The target was the CopG-like ribbon-helix-helix domain-containing protein.

Target sequence: MAAAKTTTLTFRIEPNIKEALCTAADRDHRSIANMVAVMIREHCARGGIPIQDKQAAKEPEAVKPKPRKR

Starting antibody Fv, with heavy (HC) and light (LC) chains each numbered sequentially: VH: EVKLLESGPGLVAPSESLSITCTISGFSITKSIVSWIRQPPGKGLEWLGVISASGYKTFNSLFKSRLSITRDNSKSQVFLEMDSLQTDDTAMYYCAKQGQDDEMDYWGQGTSVTVSS VL: EIVMTQSPKFMSTSIGDRVNITCKATQNIYYFITWYQQKPGQSPQALIFLESIRFTGVPARFTGSGSGTDFTLTINNVKSEDLADYFCLQTYQSERTFGSGTKLEIK

Predicted structure:
């Protein structure tokens, strides 16, 4: 599944590591969440850990939207 | 309301330089990622390059030696410059804003550039 | 650099049909693909991002599928307003690349 982003992960990390993550995401022109997703997928690929990529289609709310997900 | 508007010279002679301005409103240029895309007449989209919130840039490797992307944060403007234009650089040029899911969610209307003597 | 090979280049179809447009990447891009629709005389608009998630306001008859290197945009029950060019874009690498495009015409 392409991840519809339906879950959250919250953790505390050292300020300098967070800054490095923000810089890496910025240089790859992506959101923090997507940067983490890429890093995890690449790490799992190197380690032979399969990730299921089944899609879940989801309908947006019928009320006037804002850009988001939704 | 998010808007992007391209402004360019229209007509450019071969071997000259192109400068296009993308004027932005409704979002913060220093918190946004802005891309440049072009479309030759009757053809597909070509991604040219991007400037991130920090000012970091990536360019299409085919055009890298001739492209420059800069910005003026106080005027909310992003600039595309391209050197050594040839007739096959004739295209509609767009700027676009990247959204939270890395999609280009807002596009300008485009500005037409014709390279002709 | 990741090359996105899009097919078909041109498709003529009838209202009510199902249409499949494919993109193949030269390397694994996981789910980092976006599909765009460009109606005549307009700027492109995002349809589907992260492989299968519809952008707000996009009808349910548009669906995305695939993974890794092979991706498909499906238009079910084609309508006259679907006359457009369609493009995929990979966003896995910092250097983004579009597919070559598909022109969809309605008979």
């Amino acid at each position: 599944m392409a991840a519809a982003k339906t879950t959250t992960l919250t953790f505390r990390i050292e300020p300098n590591i967070k800054e490095a993550l923000c810089t890496a995401a910025d240089r790859d022109h992506r959101s923090i969440a997507n940067m983490v997703a890429v890093m995890i997928r690449e790490h799992c690929a190197r380690g032979g850990i399969p990730i299921q990529d089944k899609q879940a289609a989801k309908e947006p709310e019928a009320v006037k939207p804002k850009p988001r997900k939704r | 309301e998010v808007k992007l508007l391209e402004s360019g010279p229209g007509l450019v002679a071969p071997s000259e330089s192109l400068s296009i301005t993308c004027t932005i409103s409704g979002f913060s240029i220093t918190k946004s990622i802005v891309s440049w895309i072009r479309q030759p007449p009757g053809k597909g989209l070509e991604w040219l390059g991007v400037i991130s919130a920090s000012g970091y840039k990536t360019f299409n490797s085919l055009f890298k030696s001739r492209l420059s992307i800069t910005r003026d944060n106080s005027k909310s403007q992003v600039f595309l410059e391209m050197d050594s234009l040839q007739t096959d650089d004739t295209a509609m040029y767009y700027c676009a804003k990247q959204g939270q899911d890395d999609e280009m969610d807002y596009w300008g209307q485009g500005t037409s550039v014709t390279v002709s003597s | 650099e990741i090359v996105m090979t899009q097919s078909p280049k041109f498709m003529s179809t009838s209202i009510g049909d199902r249409v499949n447009i494919t993109c193949k990447a030269t390397q694994n891009i996981y789910y980092f693909i976006t599909w765009y629709q460009q109606k005549p005389g307009q700027s492109p608009q995002a349809l589907i991002f992260l492989e299968s998630i519809r952008f707000t306001g996009v009808p349910a008859r548009f669906t995305g599928s695939g993974s890794g290197t092979d991706f498909t945009l499906t238009i079910n029950n084609v309508k006259s307003e679907d006359l457009a060019d369609y493009f995929c874009l990979q966003t896995y690498q910092s250097e983004r690349t579009f597919g070559s495009g598909t022109k969809l015409e309605i008979k």

All structures and binding effects described here were computed, not measured in a laboratory.

## Step 1: LC Ser52

LC p.Ser52Thr altered a CDR-L2 residue that grazed target Ala2 and Ala56. The variant was predicted to bind about as strongly as the starting design, which remained the running best. Threonine only brushed target Ala2 and Ala3, probably too peripheral a contact to matter.

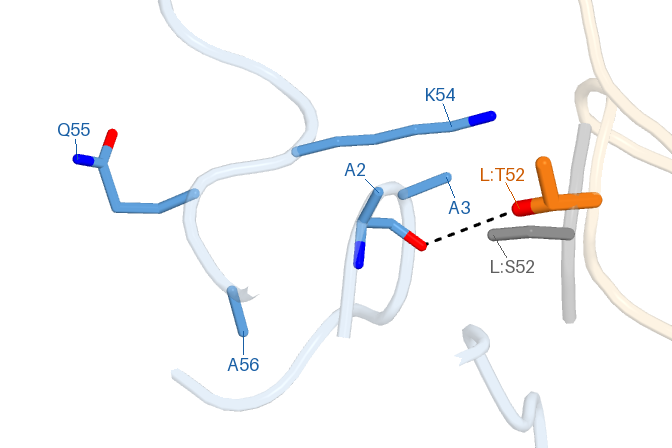
LC p.Ser52Thr near target Ala2, Ala3 and Ala56, with the old side chain gray, the new one orange and target residues blue. Throughout, dashed lines are the polar contacts of just the one model drawn; the description keeps to bonds found in a majority of the models.

## Step 2: HC Tyr56, LC Thr56 and Arg96

HC p.Tyr56Arg came with LC p.Thr56Ala and p.Arg96Leu. The tyrosine had rested on target Arg27 and the threonine on target Pro65, while LC Arg96 hydrogen-bonded to the backbone of target Asp28 and His29. The computed verdict was a greatly impaired binder. No reliable pose emerged, so repulsion from target Arg27 and lost backbone bonds were only possible explanations.

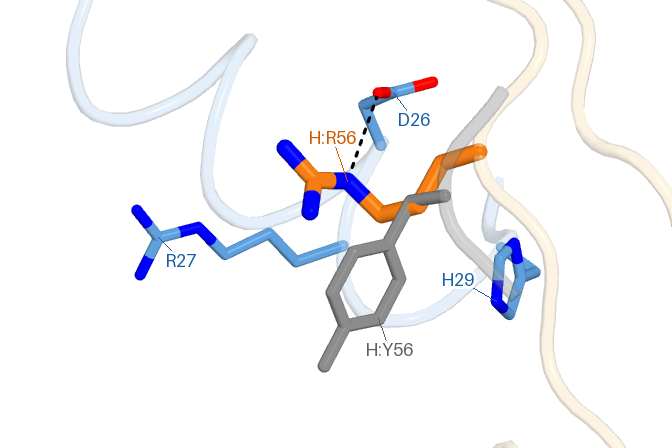
HC p.Tyr56Arg with target Asp26, Arg27 and His29.

## Step 3: HC Asp101, LC Leu50

HC p.Asp101Asn replaced the salt-bridge partner of target Lys5, and LC p.Leu50Tyr enlarged a residue skimming target Ala3, Lys5 and Asn34. Predicted affinity was maintained. In a shifted pose, the tyrosine hydrogen-bonded to target Asn34 and met target Arg41, perhaps offsetting the contacts that CDR-H3 lost.

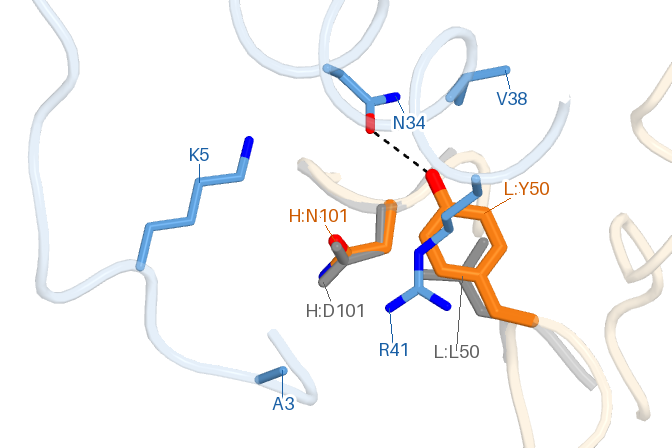
LC p.Leu50Tyr and HC p.Asp101Asn near target Lys5, Asn34 and Arg41, with the old binder laid onto the new pose.

## Step 4: HC Ile33 and Ala53

HC p.Ile33Met and p.Ala53Ser changed residues lying against target His29 and just within reach of target Asp26, respectively. The pair tended to leave modelled binding alone. Methionine reached both target residues, but hydrogen bonds lost elsewhere may have cancelled any benefit.

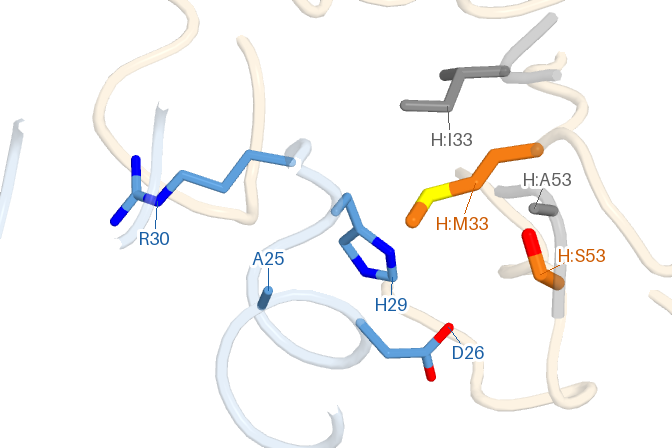
HC p.Ile33Met and p.Ala53Ser beside target Asp26 and His29.

## Step 5: LC Arg54

LC p.Arg54Ile removed a charge in marginal contact with target Glu59. In the computed complex, the variant bound about as favorably as the running best. Isoleucine found no lasting partner, suggesting that the original contact had contributed little.

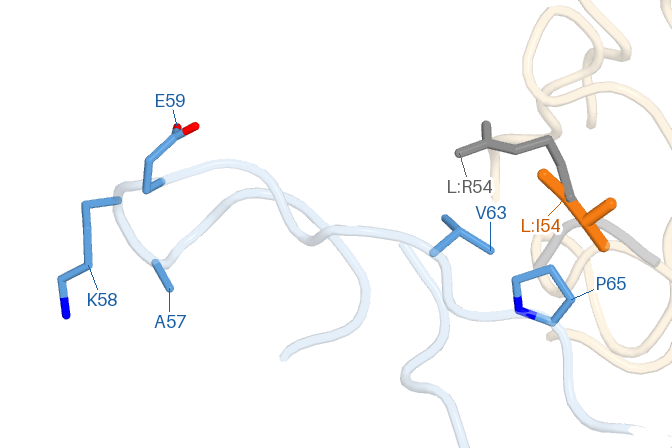
LC p.Arg54Ile with target Glu59 and its neighbors.

## Step 6: HC Tyr56, LC Thr91 and Tyr92

HC p.Tyr56Gly removed the ring against target Arg27. Alongside it, LC p.Thr91Ser and p.Tyr92Phe changed residues whose backbones bonded to target Arg30; LC Tyr92 also covered target Val38 and hydrogen-bonded to target Glu42. This variant was predicted to bind more weakly than the running best. Its pose was uncertain, leaving the missing HC ring and LC tyrosine hydroxyl as unproven suspects.

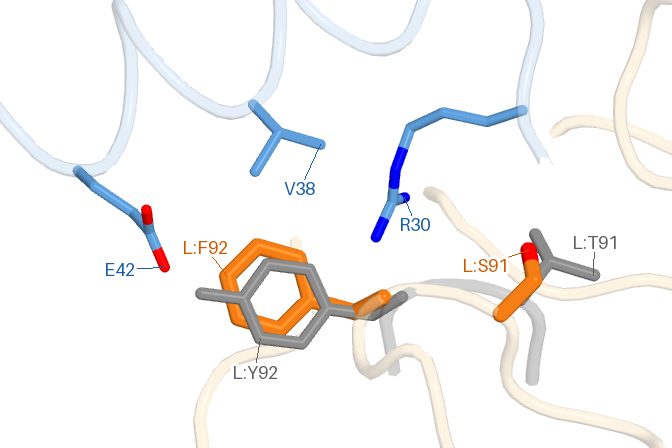
LC p.Tyr92Phe and p.Thr91Ser with target Arg30, Val38 and Glu42.

## Step 7: HC Ser54, LC Phe32

HC p.Ser54Asn changed a hydrogen-bond partner of target Asp26, and LC p.Phe32Met a ring against target Asn34 and Val38. The predicted verdict was an equivalent binder. Asparagine bonded to target Asp26 through its backbone and methionine lay against target Arg30 and Val38, so each apparently filled much of its predecessor's role.

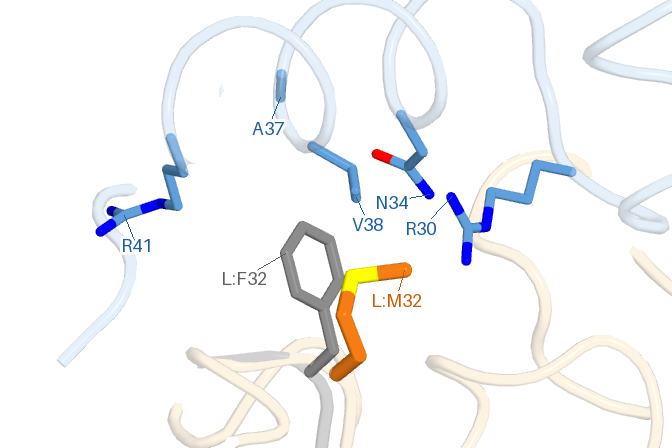
LC p.Phe32Met among target Arg30, Asn34 and Val38.

## Step 8: LC Leu50 and Ser52

LC p.Leu50Phe and p.Ser52Gly altered residues with only glancing contacts, mostly near the target's N-terminus. Computed affinity held steady. Phenylalanine skimmed target Asn34 and glycine made no persistent contact, again suggesting that these positions carried little load.

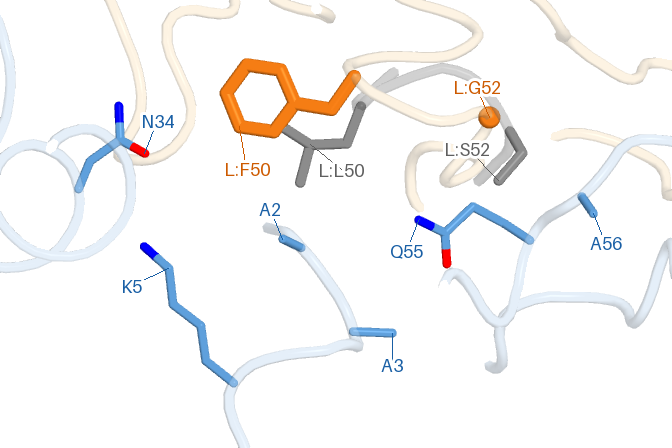
LC p.Ser52Gly and p.Leu50Phe near target Ala2, Ala3, Lys5 and Asn34.

## Step 9: HC Thr58

HC p.Thr58Lys replaced a CDR-H2 residue that sat against target His29 and hydrogen-bonded to it. The mutation improved predicted binding and was carried forward in the new running best.

Lysine itself scarcely reached target His29. However, the HC Tyr56 backbone now bonded to that histidine, and HC Ser52 exchanged its bonds to target His29 and the Asp26 backbone for one to the Asp26 side chain. The benefit plausibly came from this rearrangement, despite a lost bond between LC Thr91 and target Arg30.

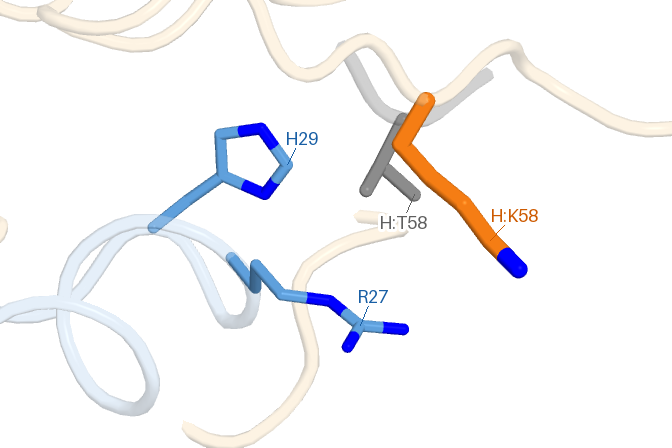
HC p.Thr58Lys beside target Arg27 and His29.

## Step 10: HC Gln98 and Gln100, LC Ser94

HC p.Gln98Thr and p.Gln100Tyr accompanied LC p.Ser94Arg. The glutamines had hydrogen-bonded to target His29 and Ser31, respectively, and the serine to target Asp28 and His29. In the modelled complex, the variant bound less favorably than the running best.

The pose shifted, with tyrosine bonding to target Asp26 and arginine forming a salt bridge with target Asp28. Threonine lost touch, however, and the HC Tyr56 bond to target His29 and HC Asp101 bridge to target Lys5 disappeared. These losses may have outweighed the gains.

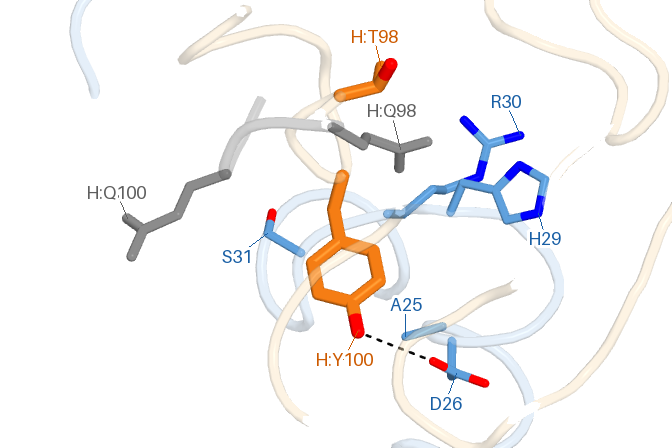
HC p.Gln100Tyr and p.Gln98Thr near target Asp26, His29 and Ser31, with the old binder laid onto the new pose.

## Step 11: HC Ser54, LC Tyr30 and Arg54

HC p.Ser54Thr, LC p.Tyr30Ser and LC p.Arg54Lys changed residues that respectively bonded to target Asp26, leaned on target Arg41 and grazed target Ala62. Predicted affinity worsened. Threonine kept its bonds, serine hydrogen-bonded to target Arg41, and lysine stayed peripheral. Losing the broad aromatic surface at LC position 30 was a plausible cause, though it was not isolated.

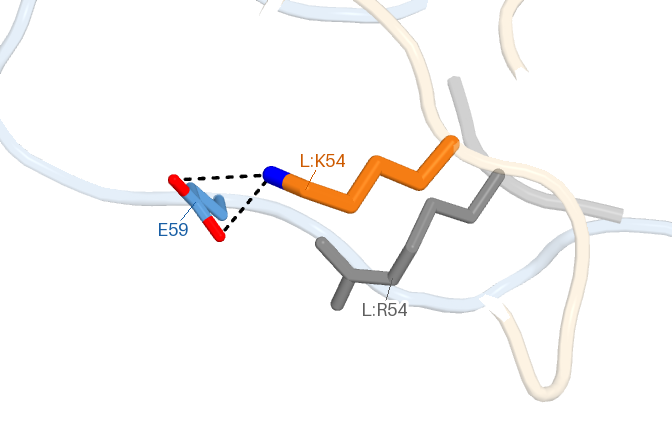
LC p.Arg54Lys with target Glu59.

## Step 12: HC Asp105, LC Phe49 and Phe55

HC p.Asp105Glu and LC p.Phe55Leu altered residues brushing target Arg68, while LC p.Phe49Trp enlarged a framework ring against target Lys64 and Pro65. Together they left expected binding essentially unchanged. The pose moved and none of the new residues held a contact, implying that the target's C-terminal tail offered little grip.

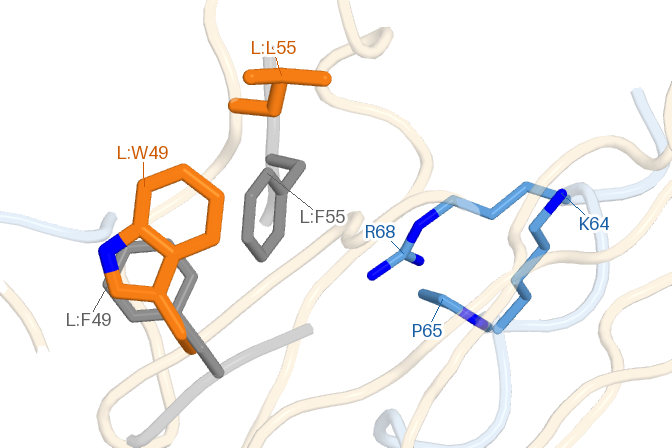
LC p.Phe49Trp and p.Phe55Leu with target Lys64, Pro65 and Arg68.

## Step 13: HC Tyr56, LC Ser94

HC p.Tyr56Lys and LC p.Ser94Thr changed two partners of target His29; the tyrosine also covered target Asp26 and Arg27, and the serine bonded to the target Asp28 backbone. This variant was predicted to bind far more weakly than the running best, and it could not be placed reliably. As in step 2, a positive charge beside target Arg27 was suspect, although threonine's extra methyl might also have caused crowding.

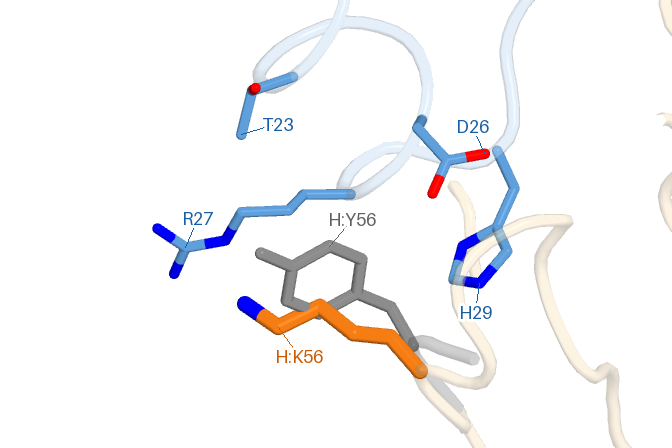
HC p.Tyr56Lys near target Asp26, Arg27 and His29, with the variant laid onto the earlier design's pose.

## Step 14: HC Ser54 and Tyr56, LC Tyr31

HC p.Ser54Arg and p.Tyr56Asn changed residues that together engaged target Asp26, Arg27 and His29, while LC p.Tyr31Asn removed a ring lying on target Arg41. The computed verdict was an improved binder, and all three mutations entered the running best.

In a shifted pose, HC Arg54 formed a salt bridge with target Glu19, hydrogen-bonded to target Thr23 and lay along target Cys22 and Asp26. HC Asn56 bonded to target Asp26 while retaining the target Arg27 and His29 contacts, so an aromatic ring was evidently dispensable there. LC Asn31 hardly reached target Arg41. The extended polar network along the helix seemed the likeliest reason, but no single mutation could be credited.

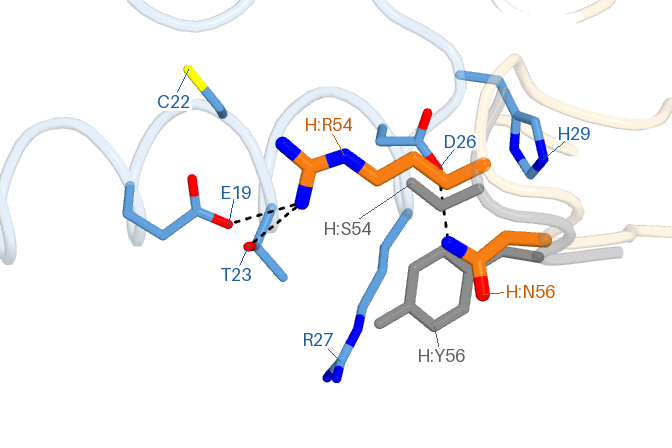
HC p.Tyr56Asn and p.Ser54Arg with target Glu19, Thr23, Asp26 and Arg27.

## Step 15: HC Ile29

HC p.Ile29Leu changed a CDR-H1 residue with no persistent target contact. Predicted affinity was maintained. Leucine likewise stayed clear of the interface, presumably explaining the tolerance.

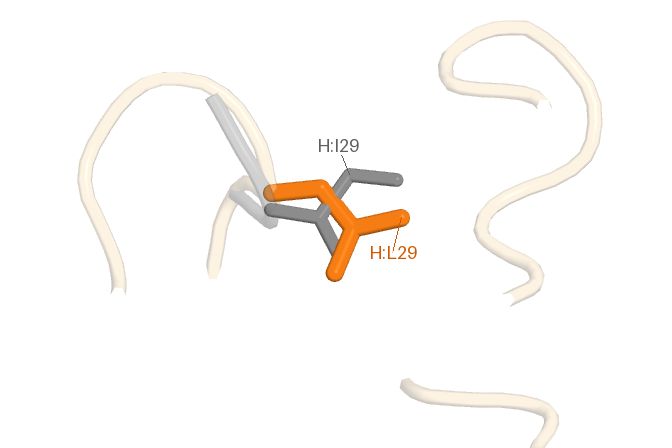
HC p.Ile29Leu, with no target residue close enough to draw.

## Step 16: LC Tyr30

LC p.Tyr30Phe took the hydroxyl off a ring resting on target Arg41 and Glu42. It tended to leave modelled binding alone and was not kept. The pose shifted and phenylalanine also reached target Ala45; the hydroxyl appeared unnecessary.

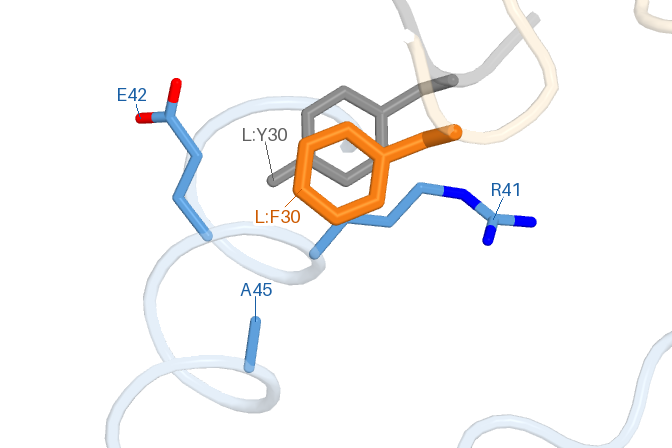
LC p.Tyr30Phe against target Arg41, Glu42 and Ala45.

## Step 17: HC Ile33 and Gln98

HC p.Ile33His and p.Gln98Thr changed residues that respectively pressed against target His29 and bonded to its backbone. In the computed complex, the variant bound about as favorably as the running best. Histidine preserved the packing while threonine lost contact, suggesting that the glutamine's bond was expendable here.

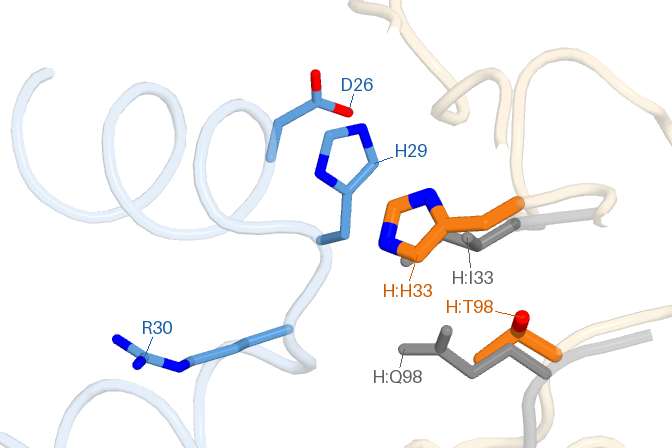
HC p.Ile33His and p.Gln98Thr around target His29 and Arg30.

## Step 18: HC Asp102, LC Tyr30

HC p.Asp102Gly was paired with LC p.Tyr30Phe. The aspartate had touched target Arg30 and hydrogen-bonded to target Asn34 and the Ser31 backbone; the tyrosine lay on target Arg41 and Glu42. This variant was predicted to bind more strongly than the running best and replaced it.

Glycine made no steady contact, while phenylalanine again added target Ala45. HC Ile33 now reached target Arg30 and LC Asn31 bonded to target Arg41, although some contacts with target Asn34 and His29 were lost. Because the LC mutation alone had been neutral, the gain pointed to glycine, by itself or in combination. Removing a carboxylate that was costly to bury may have let its neighbors settle.

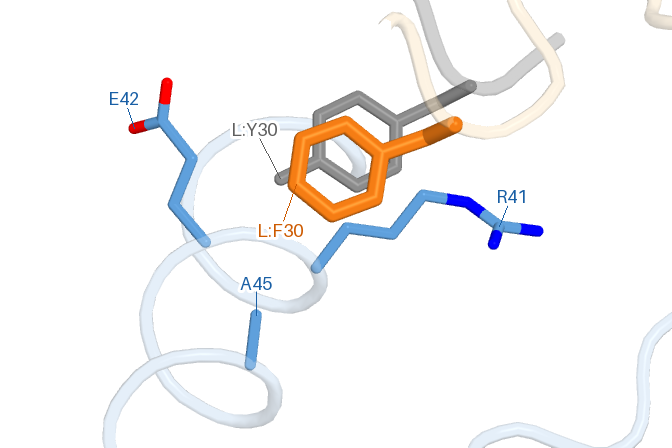
LC p.Tyr30Phe with target Arg41, Glu42 and Ala45.

## What the predictions favored

The best design came from step 18 and was predicted to bind far better than the start. It carried HC p.Ser54Arg, p.Tyr56Asn, p.Thr58Lys and p.Asp102Gly, with LC p.Tyr30Phe and p.Tyr31Asn.

Final sequence: VH: EVKLLESGPGLVAPSESLSITCTISGFSITKSIVSWIRQPPGKGLEWLGVISARGNKKFNSLFKSRLSITRDNSKSQVFLEMDSLQTDDTAMYYCAKQGQDGEMDYWGQGTSVTVSS VL: EIVMTQSPKFMSTSIGDRVNITCKATQNIFNFITWYQQKPGQSPQALIFLESIRFTGVPARFTGSGSGTDFTLTINNVKSEDLADYFCLQTYQSERTFGSGTKLEIK

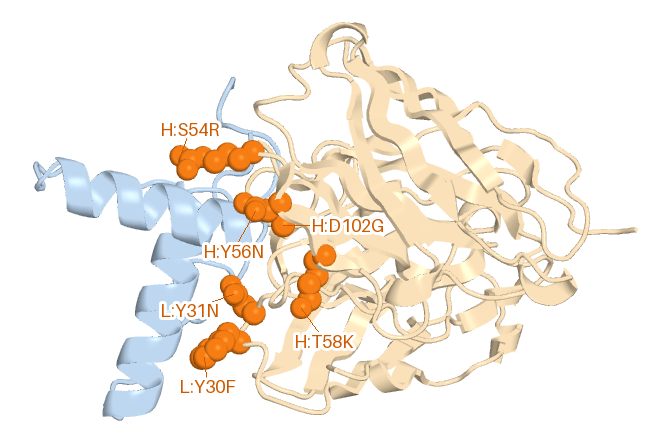
The whole final complex, with the target pale blue, the binder pale orange and side chains that differ from the start as orange spheres.

The predictions favored a polar CDR-H2 gathered around target Asp26: serine at HC 52, a long, basic arginine at HC 54 reaching target Glu19, and a neutral hydrogen-bonding residue at HC 56. Target His29 was enclosed by HC Ile33, HC Val50 and the small LC Ser94. Lysine at HC 58 and glycine at HC 102 appeared to help indirectly. Across target Val38, Arg41 and Glu42, the preferred surface was aromatic, supplied by LC Phe30, Phe32 and Tyr92, although methionine was tolerated at LC 32.

The changes to avoid, each seen only in combination, were positive charge or glycine at HC 56, a small residue at LC 30, and disturbance of the CDR-L3 contacts with target Asp28 through Arg30. Mutating CDR-L2 near the target's tails brought no predicted gain.